# A minibinder for 7,8-dihydroneopterin aldolase from Peptostreptococcus

Target: MDKLILKSCKFYGYHGSAENERMFGQSFIVDVELYLDTRLAGETDLVSDAVDYGRVYDIIEDHVENESFSLIESLAEKISSNVLEEFAIVNGILVRIKKPQSKIMGKYDYVAIEIERFRE

Starting binder: GKEKRKEKEKKKFERSVPVLKNLKEVRDESKAGKPKFSKEELEWSKRNMRDIIDDFEDPEDRKELLELLNQ

Here is the predicted structure of the unmutated complex.
């Protein structure tokens, strides 16, 4: 199945289970892959036959910047459900949300959640 | 477009100012023996705020926010 990709969308948000995360915020990096059949748009060359990825970006931005969840899993669910609801031609979505370096002194670069959701 | 991005950056600036002032207040309370967060948590939050400040396009906004962060 073909896909449309928005990669490395960076926003500042106030999500986290720790109070300092909710009070002071951090950067989040969001990748989205939209699963759809792109053949009609490729045949017609009409913008109206394609997904408006600028609108997809705005949906992601609104959820990351204007909401505050304890879990990035909840943020990912919200983004996926709203994108699927708005774009009927999209059959499924992958959402990856990366938190910057943890406050833990460990050896990993980031923590991320990646979910896949398909239209029923 | 360009006007929508500029308006959005202005909103981000306005949100950032009180957050930076609150961070300063929390750090001062910690030094006065009333810590709400660990030293590690505060330094981590400061680094994250520095990262977002560096992404501001307006150099005057970056300068003002950096001054707030470092006071």
């Amino acid at each position: 199945m073909d896909k449309l990709i928005l990669k490395s969308c960076k926003f500042y948000g106030y999500h986290g289970s720790a109070e300092n995360e909710r009070m002071f915020g951090q950067s989040f990096i969001v990748d989205v892959e939209l699963y759809l059949d792109t053949r009609l748009a490729g045949e017609t060359d009409l913008v109206s036959d394609a997904v408006d990825y600028g609108r997809v970006y705005d949906i992601i931005e609104d959820h990351v910047e204007n909401e505050s969840f304890s879990l990035i899993e909840s943020l990912a669910e919200k983004i996926s459900s709203n994108v699927l609801e708005e774009f009927a031609i999209v059959n499924g979505i992958l959402v990856r949300i990366k938190k910057p370096q943890s406050k833990i002194m460990g050896k990993y670069d980031y923590v991320a959640i990646e979910i896949e959701r398909f239209r029923e | 477009g360009k006007e929508k991005r500029k308006e959005k950056e202005k909103k981000k600036f306005e949100r950032s100012v009180p957050v930076l002032k609150n961070l300063k207040e929390v750090r001062d309370e910690s030094k006065a023996g009333k810590p709400k967060f660990s030293k590690e948590e505060l330094e981590w939050s400061k680094r994250n705020m520095r990262d977002i400040i560096d992404d501001f396009e307006d150099p005057e906004d970056r300068k003002e926010l950096l001054e707030l962060l470092n006071q």

All structures and outcomes here are a model's predictions, plausible but unchecked by measurement.

## The binder's loop and adjoining helices

Round 1 changed K to E at position 36, S to T at 45 and M to T at 49; the binder was predicted to bind far less readily. In the loop, a salt bridge to target E19 became a like-charge pairing, a plausible cost. On helix 2, T45 kept the contacts with target N20 and F24, while T49 only grazed F24.

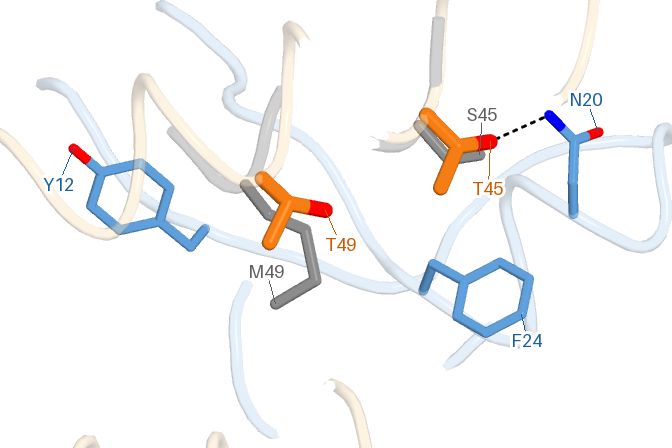
S45T and M49T near target Y12, N20 and F24, with old side chains gray, new ones orange and target residues blue. In every panel, a dashed line is a polar contact in that particular model; the text follows the consensus of the predictions, so the two can differ.

Round 2, I to L at position 52, gave a predicted affinity gain. Both side chains packed on target Y12, but leucine's shape may have suited the helix and ring better. Binder N48 now also reached Y12, and R5 paired with target E61. This became the parent sequence.

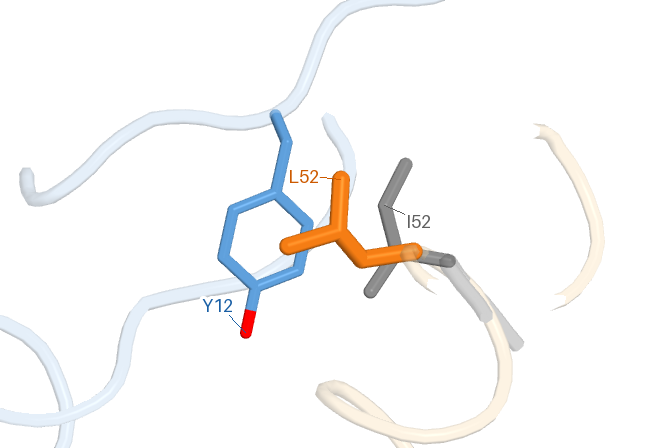
I52L beside target Y12.

For round 3, R to F at position 15, E to K at 41 and L to K at 52, the model expected binding to fall sharply. It found no reliable placement for the binder. The old residues had supplied hydrogen bonds to the target's E65 backbone and N66, and packing on its N20 and Y12, respectively.

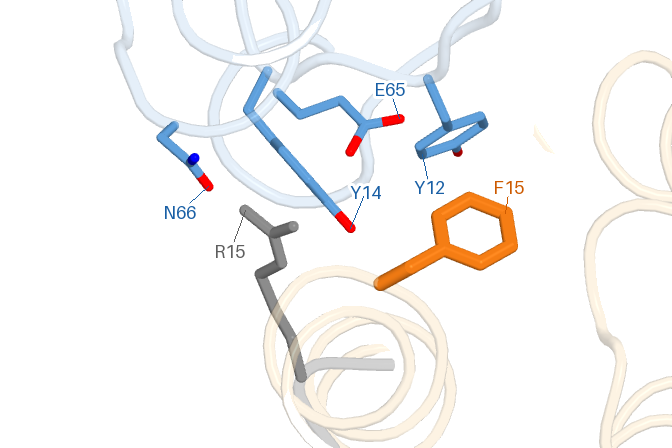
R15F, overlaid on the earlier pose, with target Y12, Y14, E65 and N66.

In round 4, K to E at position 4, N to Q at 22 and K to R at 36 left the modelled binder about as sticky as before. E4 put a like charge beside target D58, replacing a salt bridge. R36 still paired with target E19, and both it and Q22 added packing on target M23, perhaps offsetting the loss. The parent stayed.

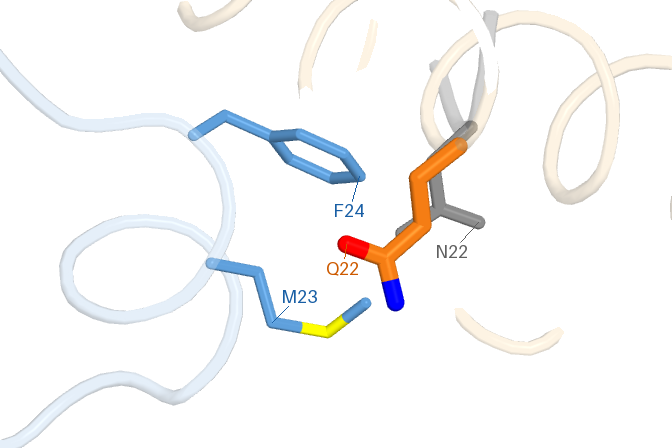
N22Q beside target M23 and F24.

## The target's strands and acidic helix

Round 5 changed N to Y at position 48; the binder was predicted to bind less readily. This helix 2 residue gave up target Y12, kept Q26, and reached P100 and the Q101 backbone. Binder W44 lost its own contacts with Q26 and Q101, suggesting that the larger ring crowded it out.

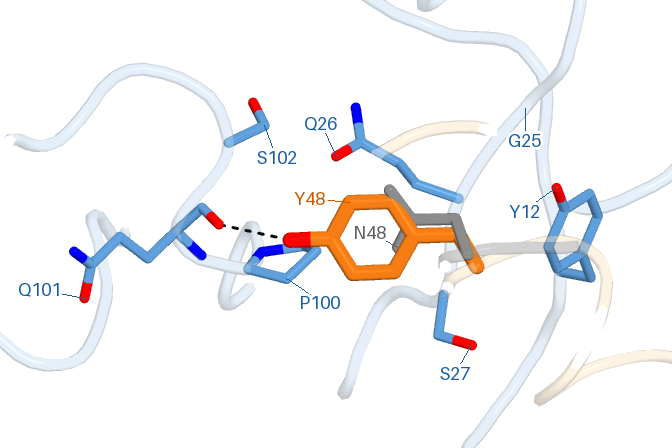
N48Y among target Y12, Q26, P100 and Q101.

Round 6, K to R at position 12, gave roughly equal predicted affinity. On helix 1, arginine kept the salt bridge to target E65 and added one to E61, while binder W44 slipped off target K103. The extra pairing brought no evident net benefit and was not kept.

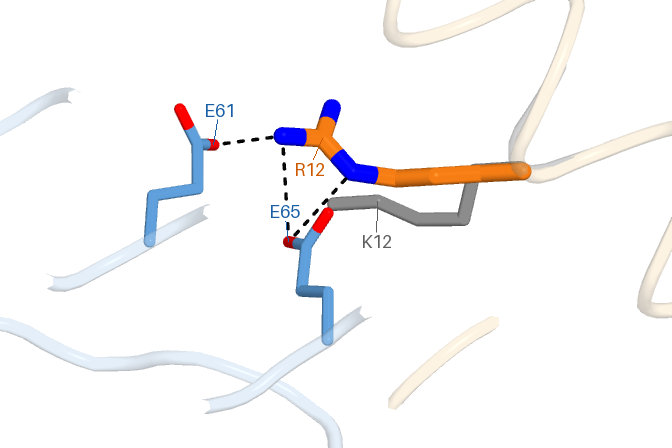
K12R beside target E61 and E65.

For round 7, F to H at position 37, N to V at 48 and D to E at 51, the model expected binding to fall steeply. F37 had rested against target E19, N20, M23 and F24, but the more polar histidine held no lasting contact. V48 still packed on target Y12 and Q26, and E51 traded target K10 and Q101 for Y12 and S27. The whole binder also shifted, obscuring individual effects.

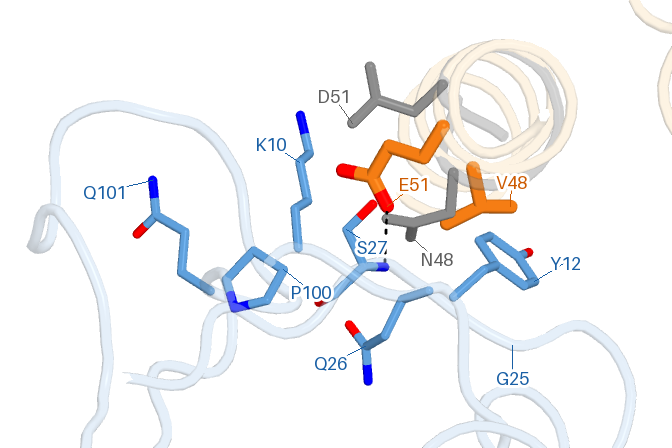
N48V and D51E near target K10, Y12, Q26, S27 and Q101.

In round 8, W to Q at position 44, L to G at 52 and D to N at 61 made the modelled binder much less sticky. Tryptophan had packed on target E21, Q26 and K103 and hydrogen-bonded to the Q101 backbone; glutamine merely brushed S102 and M105. Glycine left no side chain to cover target Y12. Position 61, on helix 3, stayed off the interface, so the other mutations were the likelier causes.

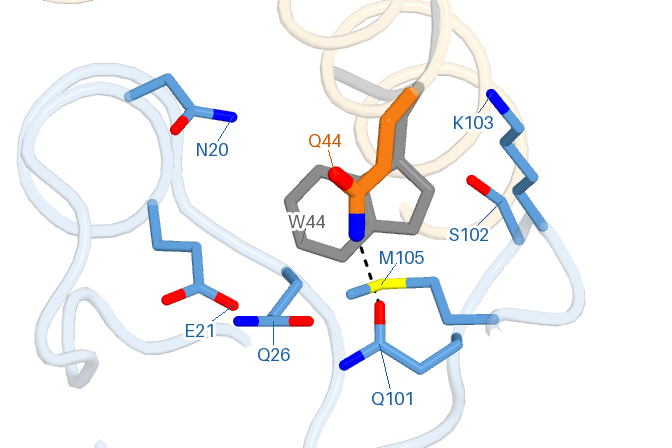
W44Q among target E21, Q26, Q101, S102, K103 and M105.

## Around target F24 and N20

Round 9 changed R to K at position 5, N to V at 22 and V to L at 26; the binder was predicted to bind far less readily. K5 lost the salt bridge to target E61. V22 and L26 both packed on target F24, but elsewhere on helix 1, V19 left target Y14 and F24, and R15 lost target N66.

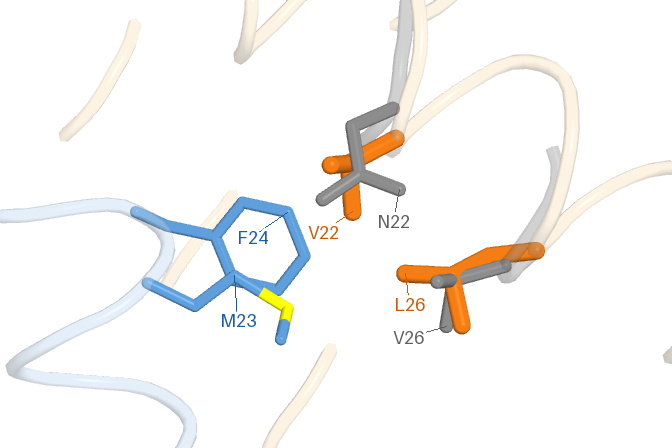
N22V and V26L beside target M23 and F24.

Round 10, F to N at position 37, E to L at 41 and N to S at 48, gave a large predicted affinity loss. L41 moved from target N20 to I104, and S48 kept its predecessor's packing. N37 only skimmed target N20. As in round 7, the loop appeared to miss its broad hydrophobic ring, though neither round isolated that mutation.

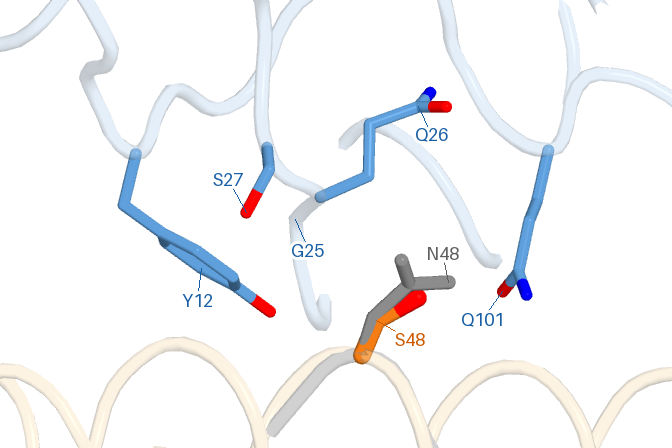
N48S near target Y12 and Q26.

For round 11, N to L at position 22, the model expected binding to fall sharply. Leucine added target M23 to the existing F24 contact, yet binder V19 lost target Y14 and F24, and R5 lost target E61. Together with round 9, this suggested that a branched hydrophobic residue here disturbed the seating of helix 1.

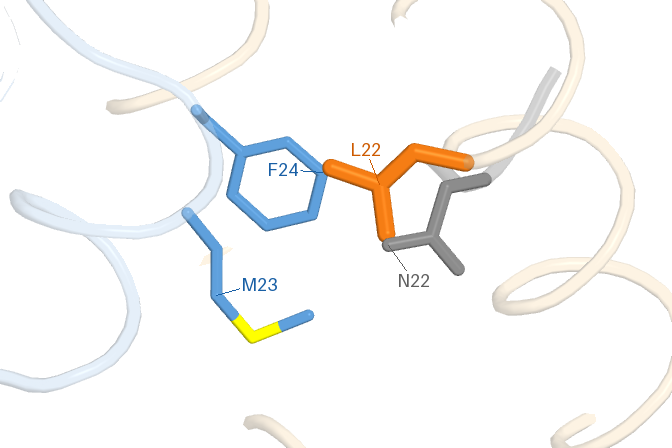
N22L beside target M23 and F24.

In round 12, L to F at position 23, E to D at 41 and M to L at 49 made the modelled binder stickier. F23 still packed on target F24, now ring against ring, and L49 switched from target Y12 to F24. D41 kept target N20 and gained a salt bridge to K103, while binder K12 lost its bridge to target E65. No mutation could be credited alone, and all three entered the parent sequence.

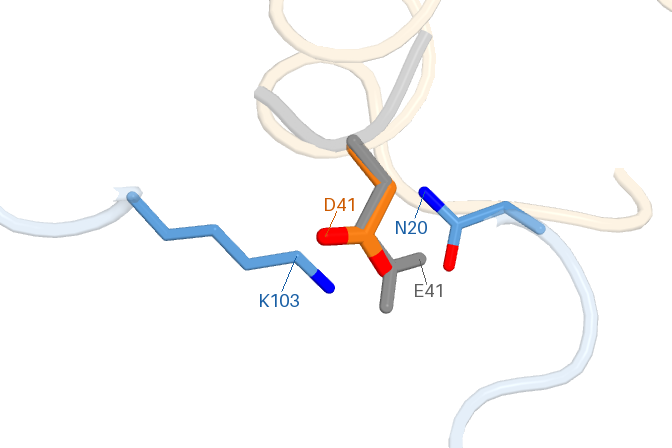
E41D with target N20 and K103.

Round 13 changed L to S at position 49; the binder was predicted to bind less readily. The small polar serine made only glancing contact with target F24, where leucine had packed. Binder V26, N48 and D55 also lost target F24, Y12 and K10, respectively. Leucine's nonpolar bulk probably helped hold this patch together.

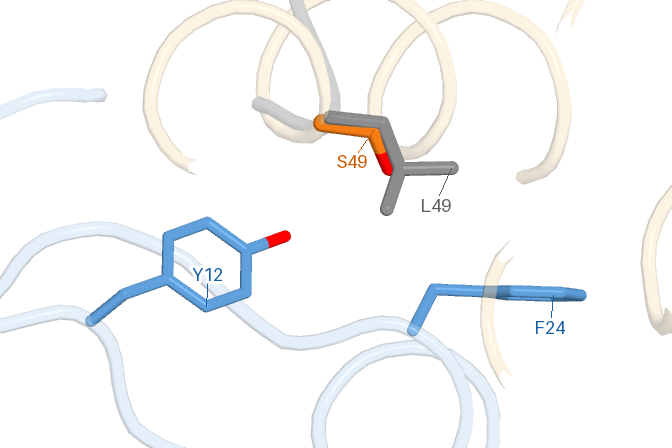
L49S near target Y12 and F24.

Round 14, R to S at position 15, D to V at 41 and L to I at 49, gave a large predicted affinity loss. S15 lost the hydrogen bonds to target E65 and N66. V41 packed on target N20 and F24 but could not form the K103 salt bridge, and I49 fell out of contact. The binder moved, and W44 and S45 lost their hydrogen bonds to the target.

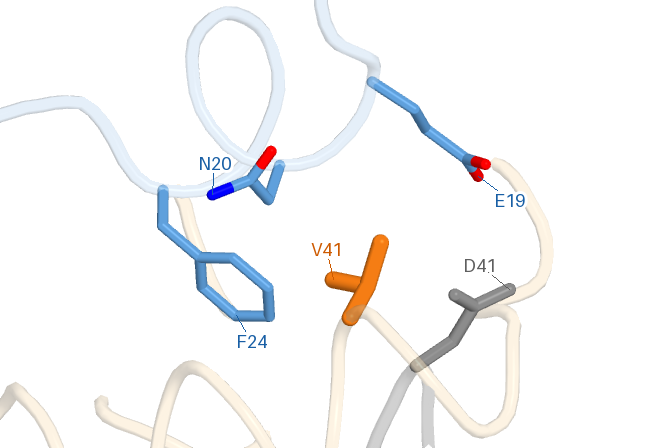
D41V, with the old binder overlaid on the new pose, near target E19, N20 and F24.

For round 15, N to Q at position 22, the model expected binding to hold. Like leucine, glutamine reached target M23 as well as F24, but without the losses elsewhere. An amide seemed to be tolerated at either length, and the parent kept N22.

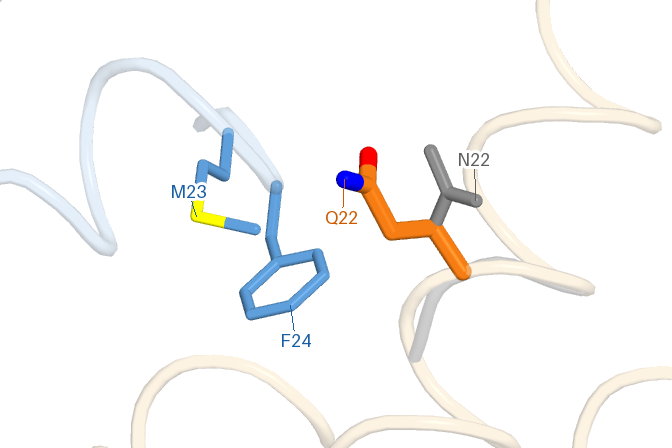
N22Q with target M23 and F24.

## Beside target Q101

In round 16, R to Q at position 5, N to D at 48 and D to M at 51 made the modelled binder less sticky. Positions 5 and 51 had little target contact before or after, and D48 still packed on target Y12 and Q26. Binder W44, however, lost target E21, Q26 and Q101, possibly unsettled by the new charge a helical turn away.

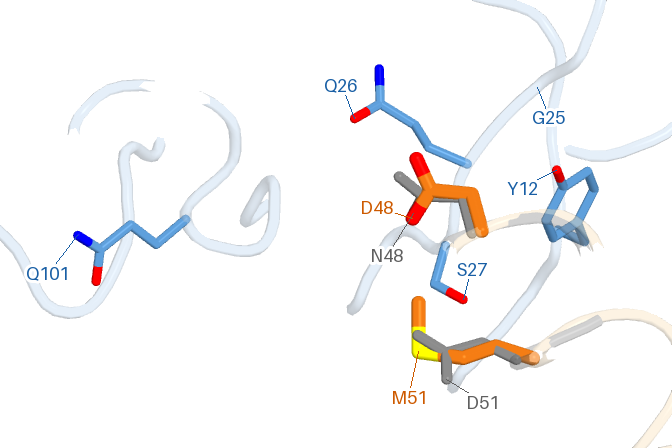
N48D and D51M near target Y12, Q26, S27 and Q101.

Round 17 changed R to K at position 47; the binder was predicted to bind about as before. Lysine kept the charge and packed on target Q101, which arginine had only grazed. The closer contact made no evident difference and was not kept.

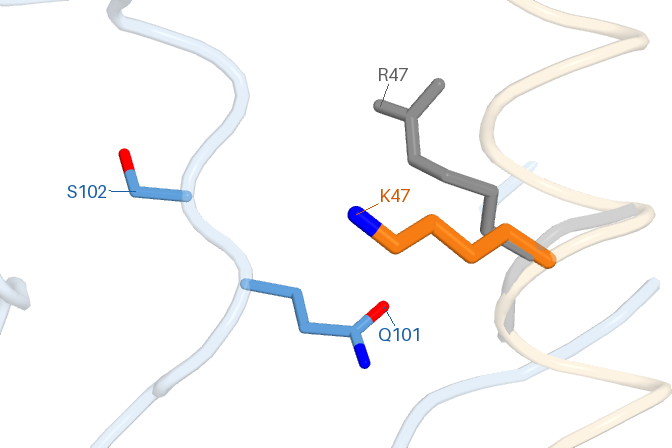
R47K beside target Q101 and S102.

## What the target wants

The best design came from round 12 and carried L to F at position 23, E to D at 41, M to L at 49 and I to L at 52. It was predicted to bind far better than the start, with a confidently modelled interface.

Final binder: GKEKRKEKEKKKFERSVPVLKNFKEVRDESKAGKPKFSKEDLEWSKRNLRDLIDDFEDPEDRKELLELLNQ

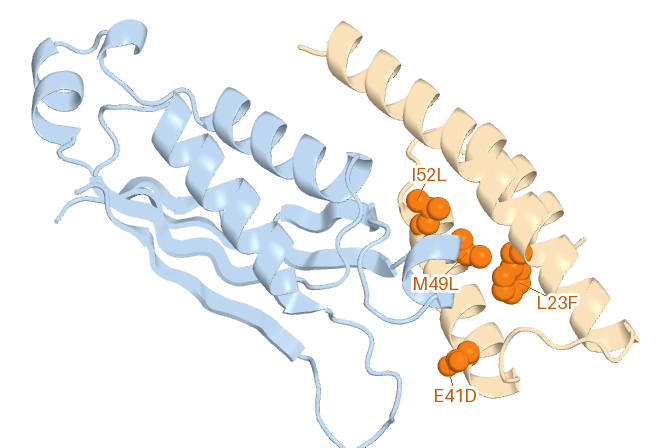
The final complex, target pale blue and binder pale orange, with side chains that differ from the start as orange spheres.

The predictions favored a largely hydrophobic cradle for target F24, built from binder V19, F23, V26, F37 and L49, with leucine at 52 on target Y12. They also favored a large aromatic residue at 44 against target E21, Q26 and K103, with the modestly sized, neutral N48 nearby. Position 22 suited an amide.

Around this core, the favored design matched the target's charges: binder K8 with D58 and E61, K36 with E19, D41 with K103, and D55 with K10. Binder R15 hydrogen-bonded to target E65 and N66, and S45 to target N20. Much of the support for these polar positions, and for F37 and W44, came from contacts or combined mutations and was therefore less certain.

The clearest things to avoid were leucine at 22, tyrosine at 48 and serine at 49, each of which lowered predicted binding on its own. Variants that replaced R15, F37 or W44, or placed an acid at 36, also fared poorly. New contacts at a mutated residue did not guarantee a predicted gain, especially when its neighbors lost theirs.